Interviewer: The target is a bacterial CDGSH iron-sulfur domain-containing protein: MANEVTAREDGPYLVPGTATYTDADGNEQTTSGSMMALCRCGQSSNKPFCDGTHRKVDFKAPAITLKLNEA

The starting design is a minibinder of 80 residues: GGHVEEGVVIIDARNVPAKELPSYLQEIIVALEVHDDIKKVILFVKKSKEVEKFIKKAKKVLKQFAKDGEEIKLIVKYVN

Structure prediction before any mutation:
Amino acid sequence: MANEVTAREDGPYLVPGTATYTDADGNEQTTSGSMMALCRCGQSSNKPFCDGTHRKVDFKAPAITLKLNEA
Amino acid sequence: GGHVEEGVVIIDARNVPAKELPSYLQEIIVALEVHDDIKKVILFVKKSKEVEKFIKKAKKVLKQFAKDGEEIKLIVKYVN
Repeated sequence: MANEVTAREDGPYLVPGTATYTDADGNEQTTSGSMMALCRCGQSSNKPFCDGTHRKVDFKAPAITLKLNEA
Repeated sequence: GGHVEEGVVIIDARNVPAKELPSYLQEIIVALEVHDDIKKVILFVKKSKEVEKFIKKAKKVLKQFAKDGEEIKLIVKYVN
């Protein structure tokens, strides 16, 4: 069960689990795997998902782990 | 799905419908972010126009993750 979001040093947010979303073309999509990487640098060409651009632009930010509370 | 072993990401997508390919790119990206020592990605696919588009996107991603000017190698195994 996903209860942490890890902001990687100089990198994306790592979010455990999968999500269902409607893409820009209006199509329903479901992510796969056990982890999502979400854009933190603001420069991904596939937002909200990380595409590696944070490395190209030398993005800098500290590592922080958020332990999620129950809503 | 994929797995990581000794700096190698292995993705078997030979039977993956084209609409699901974007999620496999995300698996590659997560692996590259989590494992700092990735040198190679091995991809098993059937040849198609959709897969060729996916391969182009994967190459671009690997270039962005490259260290010291050395690209991470993408090895494509066309199967069946």

Where do they meet?

Designer: The binder's first helix lies across target residues Thr31 to Ala37 and Phe49 to Asp51, and reaches the target's Arg8 and Arg55. Its second helix meets the target from Asp51 to Arg55. All structures and binding effects discussed here are computed, and none is measured.

Interviewer: What do Gln64→Ser and Phe65→Asp do in the binder's second helix?

Designer: Together they are predicted to weaken binding. Gln64 hydrogen-bonds to the target's Thr53 and Asp51 backbone, while Phe65 rests against target Gly52, His54 and Arg55. The variant cannot be placed reliably, so lost reach and nonpolar surface are only a plausible explanation.

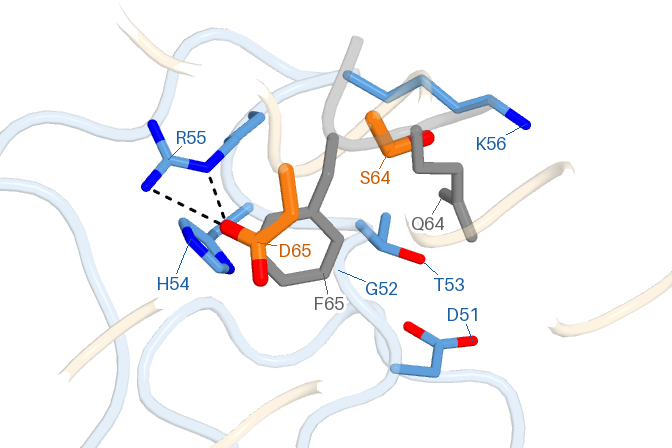
Gln64→Ser and Phe65→Asp, with old side chains gray, new ones orange, and target residues Asp51 to Lys56 blue. In every panel, a dashed line is a polar contact in that particular model; the text goes by what most predictions agree on, which may be fewer bonds.

Interviewer: And Gln26→Tyr, in the first helix?

Designer: The calculation disfavors it. Both side chains touch target Phe49, but tyrosine trades a hydrogen bond to the target's Cys50 backbone for one to its Ala37 backbone. Binder Val30 and Gln64 also lose contacts, suggesting that the bulky ring shifts the fit.

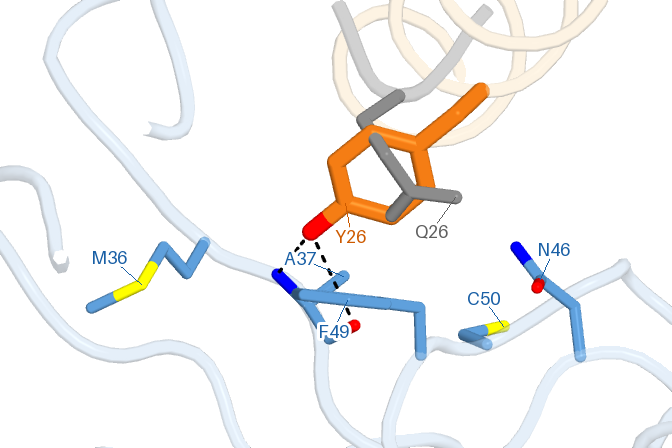
Gln26→Tyr beside target Ala37, Phe49 and Cys50.

Interviewer: What about Val34→Ala, in the first helix, with Phe65→Val?

Designer: Predicted binding is weaker. Position 34 only grazes the target either way. Valine at 65 makes a backbone hydrogen bond to target Arg55 but lacks the ring's packing, and binder Glu33 loses its salt bridge to target Arg8. Either change could contribute.

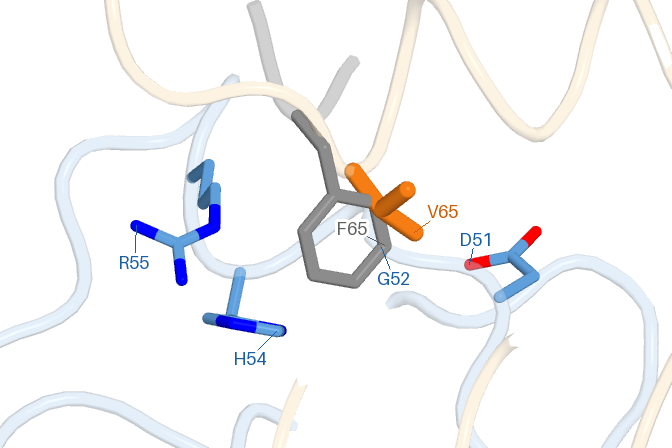
Phe65→Val with target Gly52, His54 and Arg55.

Interviewer: How does Ile29→Arg fare alongside Gln64→Glu?

Designer: That variant is inferior by the score. Arg29, in the first helix, keeps isoleucine's contact with target Cys50 and Asp51 and adds a hydrogen bond, but brings positive charge near target Arg55. Glu64 forms a salt bridge with that same arginine while giving up glutamine's hydrogen bonds. Repulsion and lost bonds may outweigh the gains.

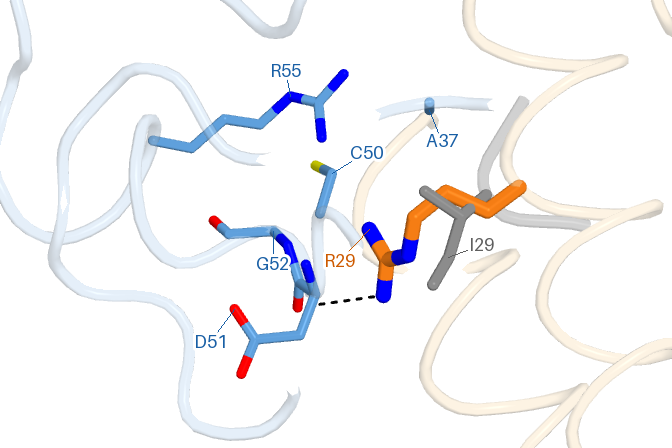
Ile29→Arg near target Cys50, Asp51 and Arg55.

Interviewer: What happens with Arg14→Lys?

Designer: Predicted binding is about the same. This binder loop position makes no lasting contact with the target as either residue. The starting design remains the current lead.

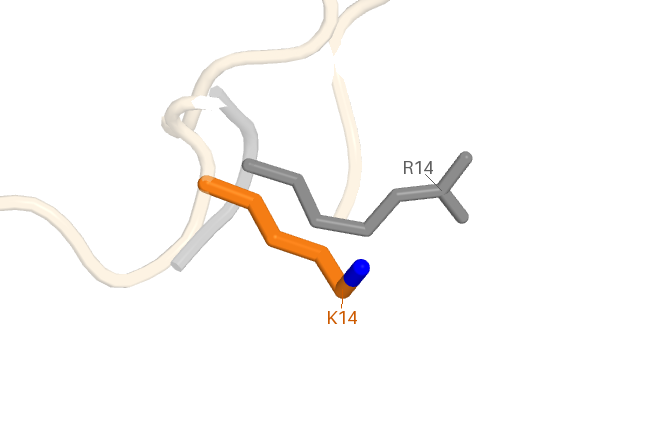
Arg14→Lys, with no target residue close enough to draw.

Interviewer: Suppose Val34→Ala comes with Phe65→Lys?

Designer: The pair is disfavored by the calculation. Ala34 stays at the fringe. Lys65 touches target Arg55, setting like charges together, and loses the ring's contacts with target Gly52 and His54. The salt bridge from binder Glu33 to target Arg8 also disappears, though neither change can be blamed alone.

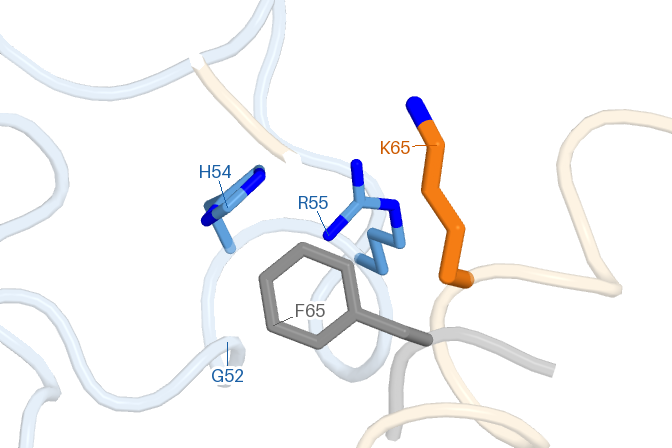
Phe65→Lys alongside target Gly52, His54 and Arg55.

Interviewer: What does Val30→Ile do in the first helix?

Designer: It is predicted to strengthen binding greatly, and this variant becomes the current lead. Both residues sit against target Met35, Met36 and Ala37. Isoleucine's extra carbon probably fills that nonpolar patch more completely. The gain comes even though binder Glu27 loses its hydrogen bond to target Ser32.

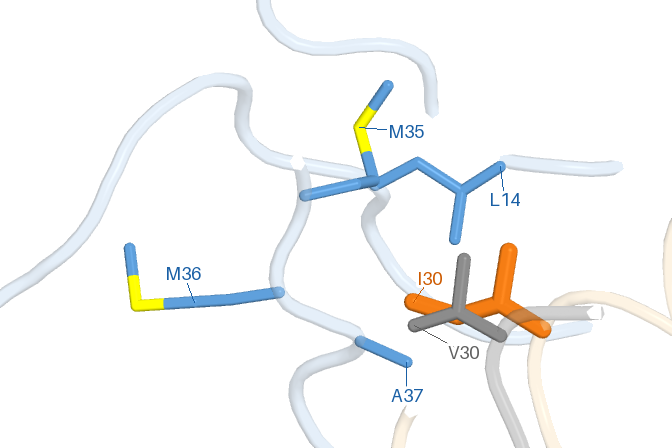
Val30→Ile against target Met35, Met36 and Ala37.

Interviewer: With Ile30 in place, what about Gln26→Ile?

Designer: Predicted binding is much weaker. In the current lead, Gln26 hydrogen-bonds to the target backbone at Ala37 and Cys50. Isoleucine preserves the contact with target Phe49, but its side chain cannot form those bonds. Taken with the tyrosine result, this suggests that the position needs a slender polar group as well as packing.

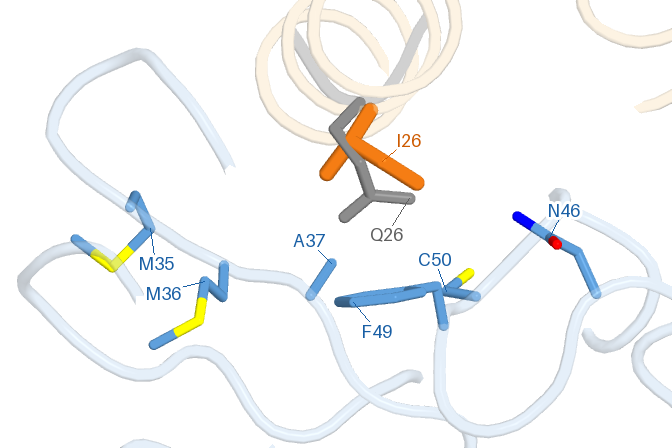
Gln26→Ile among target Ala37, Phe49 and Cys50.

Interviewer: And Ser23→Asp, earlier in that helix?

Designer: The calculation has no real preference, so serine stays. Aspartate keeps the hydrogen bond to the target's Ser32 backbone, adds one to its side chain, and touches target Thr31. The cost of drawing a charged group out of water may cancel those additions.

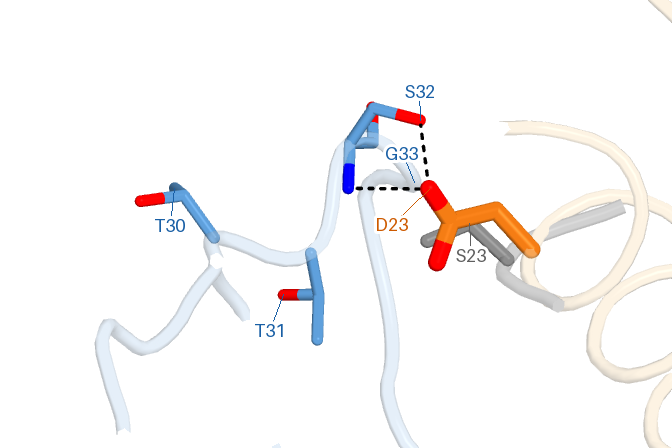
Ser23→Asp next to target Thr31 and Ser32.

Interviewer: What follows from Glu33→Gln, also in the first helix?

Designer: It is predicted to weaken binding sharply. Glu33 forms salt bridges with target Arg8 and Arg55, hydrogen-bonds to target His54 and lies against target Pro12. Glutamine has nearly the same shape without the charge, and the variant has no dependable bound arrangement. The negative charge therefore seems to anchor the binder between the arginines.

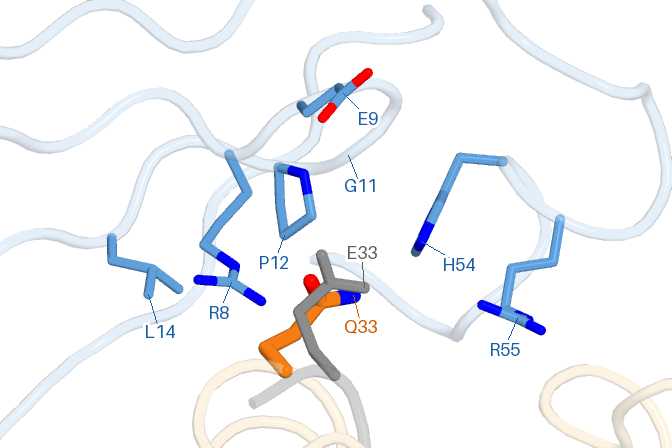
Glu33→Gln with target Arg8, Pro12, His54 and Arg55.

Interviewer: How about Ser23→Asn?

Designer: This change is favored by the calculation and joins Ile30 in the current lead. Where serine bonds to the target backbone at Ser32, asparagine bonds at Thr30 and lies against target Thr31 and Ser32. Binder Gln26 loses its bond to target Ala37. Given the aspartate result, a neutral amide that can donate hydrogen bonds may suit this loop.

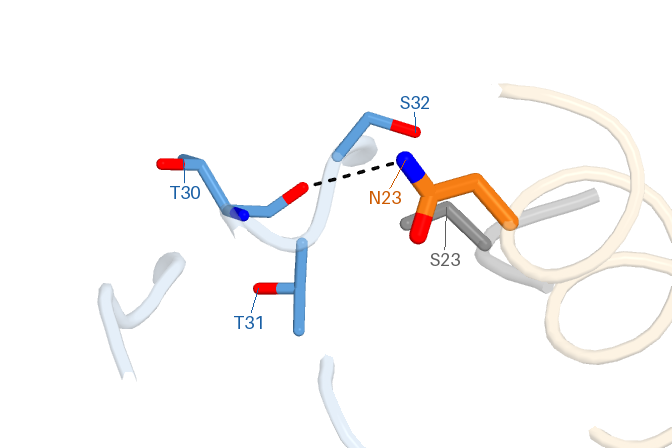
Ser23→Asn beside target Thr30, Thr31 and Ser32.

Interviewer: What is the effect of Lys19→Arg, in the first helix?

Designer: Predicted binding is essentially unchanged, and lysine is kept. It has no stable partner on the target, and arginine merely brushes target Gln29, apparently too lightly to matter.

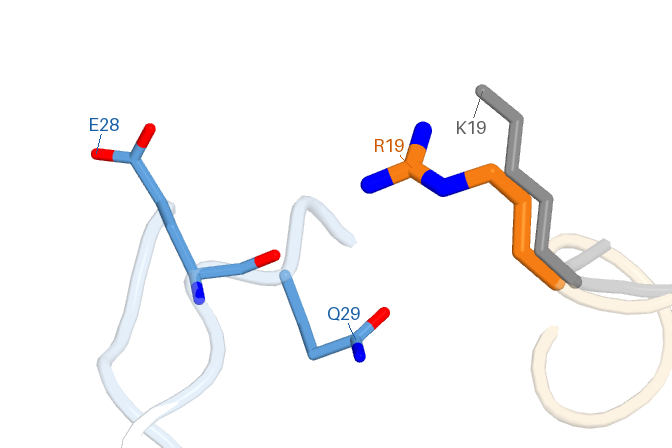
Lys19→Arg near target Glu28 and Gln29.

Interviewer: And Ile30→Val together with Leu32→Tyr, along the same helix?

Designer: By the score, that variant is far inferior. Position 32 only skims target Arg55 before and after, while valine meets the same nonpolar patch with less bulk. Binder Lys19 and Asn23 gain hydrogen bonds, but some packing elsewhere is lost. The earlier single change at 30 points to losing isoleucine as a likely cause, although tyrosine may contribute.

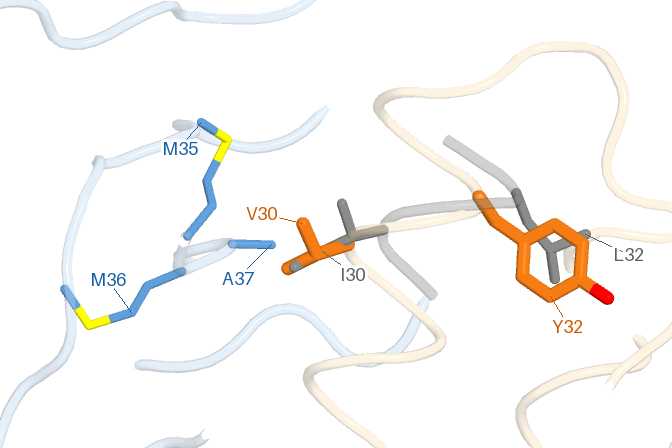
Ile30→Val and Leu32→Tyr with target Met35, Met36 and Ala37.

Interviewer: What about Leu32→Val with Phe65→His?

Designer: The calculation strongly disfavors them. Val32 has no steady contact with the target. His65 retains contact with target Arg55 but not Gly52 or His54, and binder Gln64 loses its hydrogen bonds. A smaller, more polar ring may seat the second helix less well, though its effect is not isolated.

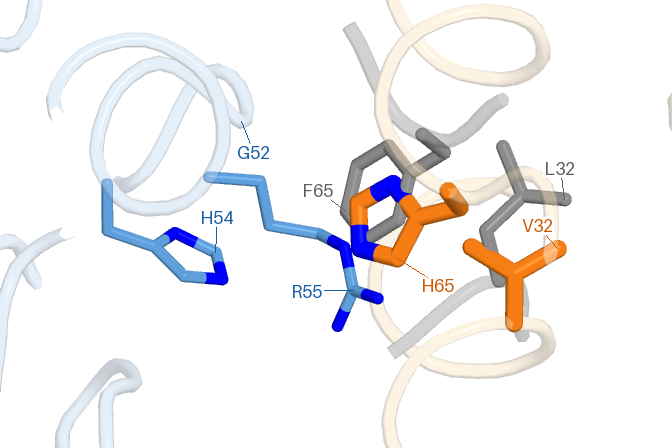
Leu32→Val and Phe65→His with target Gly52, His54 and Arg55.

Interviewer: How do Gln64→Asn and Phe65→Tyr fare?

Designer: Predicted binding is far weaker. Asn64 touches target Gly52 without glutamine's hydrogen bonds, and Tyr65 lacks the contact with target His54. Binder Glu33 also loses its salt bridge to target Arg55. Two conservative changes side by side seem enough to disturb this network.

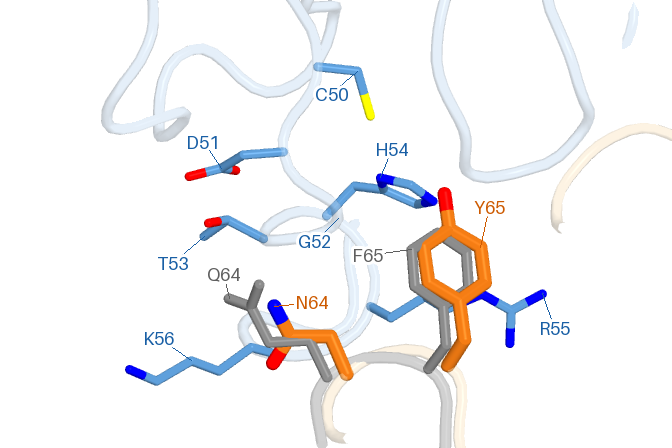
Gln64→Asn and Phe65→Tyr along target Cys50 to Lys56.

Interviewer: And Val34→Leu with Gln64→Asn?

Designer: This variant is superior by the score, and both changes enter the current lead. Leucine reaches target Arg8, which valine hardly contacts. Asn64, here beside Phe65, keeps the hydrogen bond to the target's Asp51 backbone and rests on target Gly52 and Thr53, though the bond to Thr53 is gone. Target Arg55 gains a salt bridge from binder Asp36 and a backbone hydrogen bond from binder Glu33. Neither change can take the credit alone.

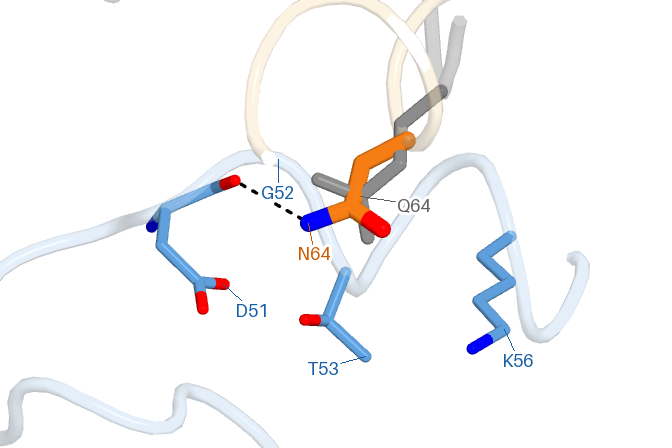
Gln64→Asn beside target Asp51, Gly52 and Thr53.

Interviewer: Which design comes out best overall?

Designer: The one carrying Ser23→Asn, Val30→Ile, Val34→Leu and Gln64→Asn. Its predicted binding is far stronger than the starting design's, and its interface is modelled with confidence.

Its sequence is: GGHVEEGVVIIDARNVPAKELPNYLQEIIIALELHDDIKKVILFVKKSKEVEKFIKKAKKVLKNFAKDGEEIKLIVKYVN

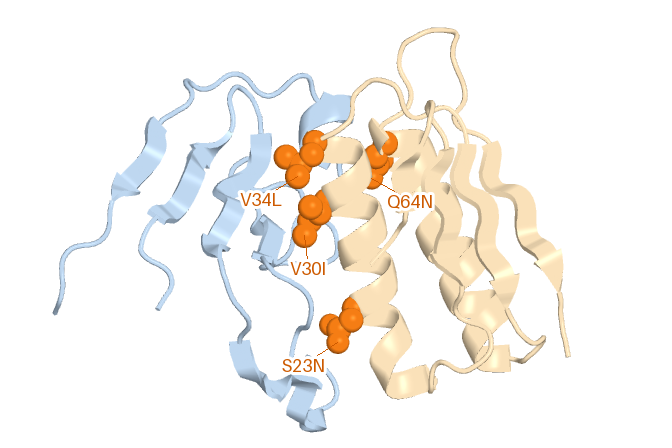
The final complex, with the target pale blue, the binder pale orange, and side chains that differ from the start as orange spheres.

Interviewer: What does this target want from a binder?

Designer: On the binder's first helix, the predictions favor a negative charge at 33, between target Arg8 and Arg55, and isoleucine at 30, against target Met35 to Ala37. They also favor neutral amides that bond to the target backbone, with asparagine at 23 and glutamine at 26. Binder Ile29 supplies packing against target Cys50.

On the second helix, they favor phenylalanine at 65, over target Gly52, His54 and Arg55. Every variant replacing it is disfavored, although each carries another change too. Beside it, an amide at 64 bonds to the target's Asp51 backbone, with asparagine favored when paired with leucine at 34.

The predictions argue against neutralizing binder Glu33, shrinking Ile30, or putting a branched or aromatic side chain at 26. More tentatively, since the evidence comes from paired changes, they discourage adding positive charge near target Arg55.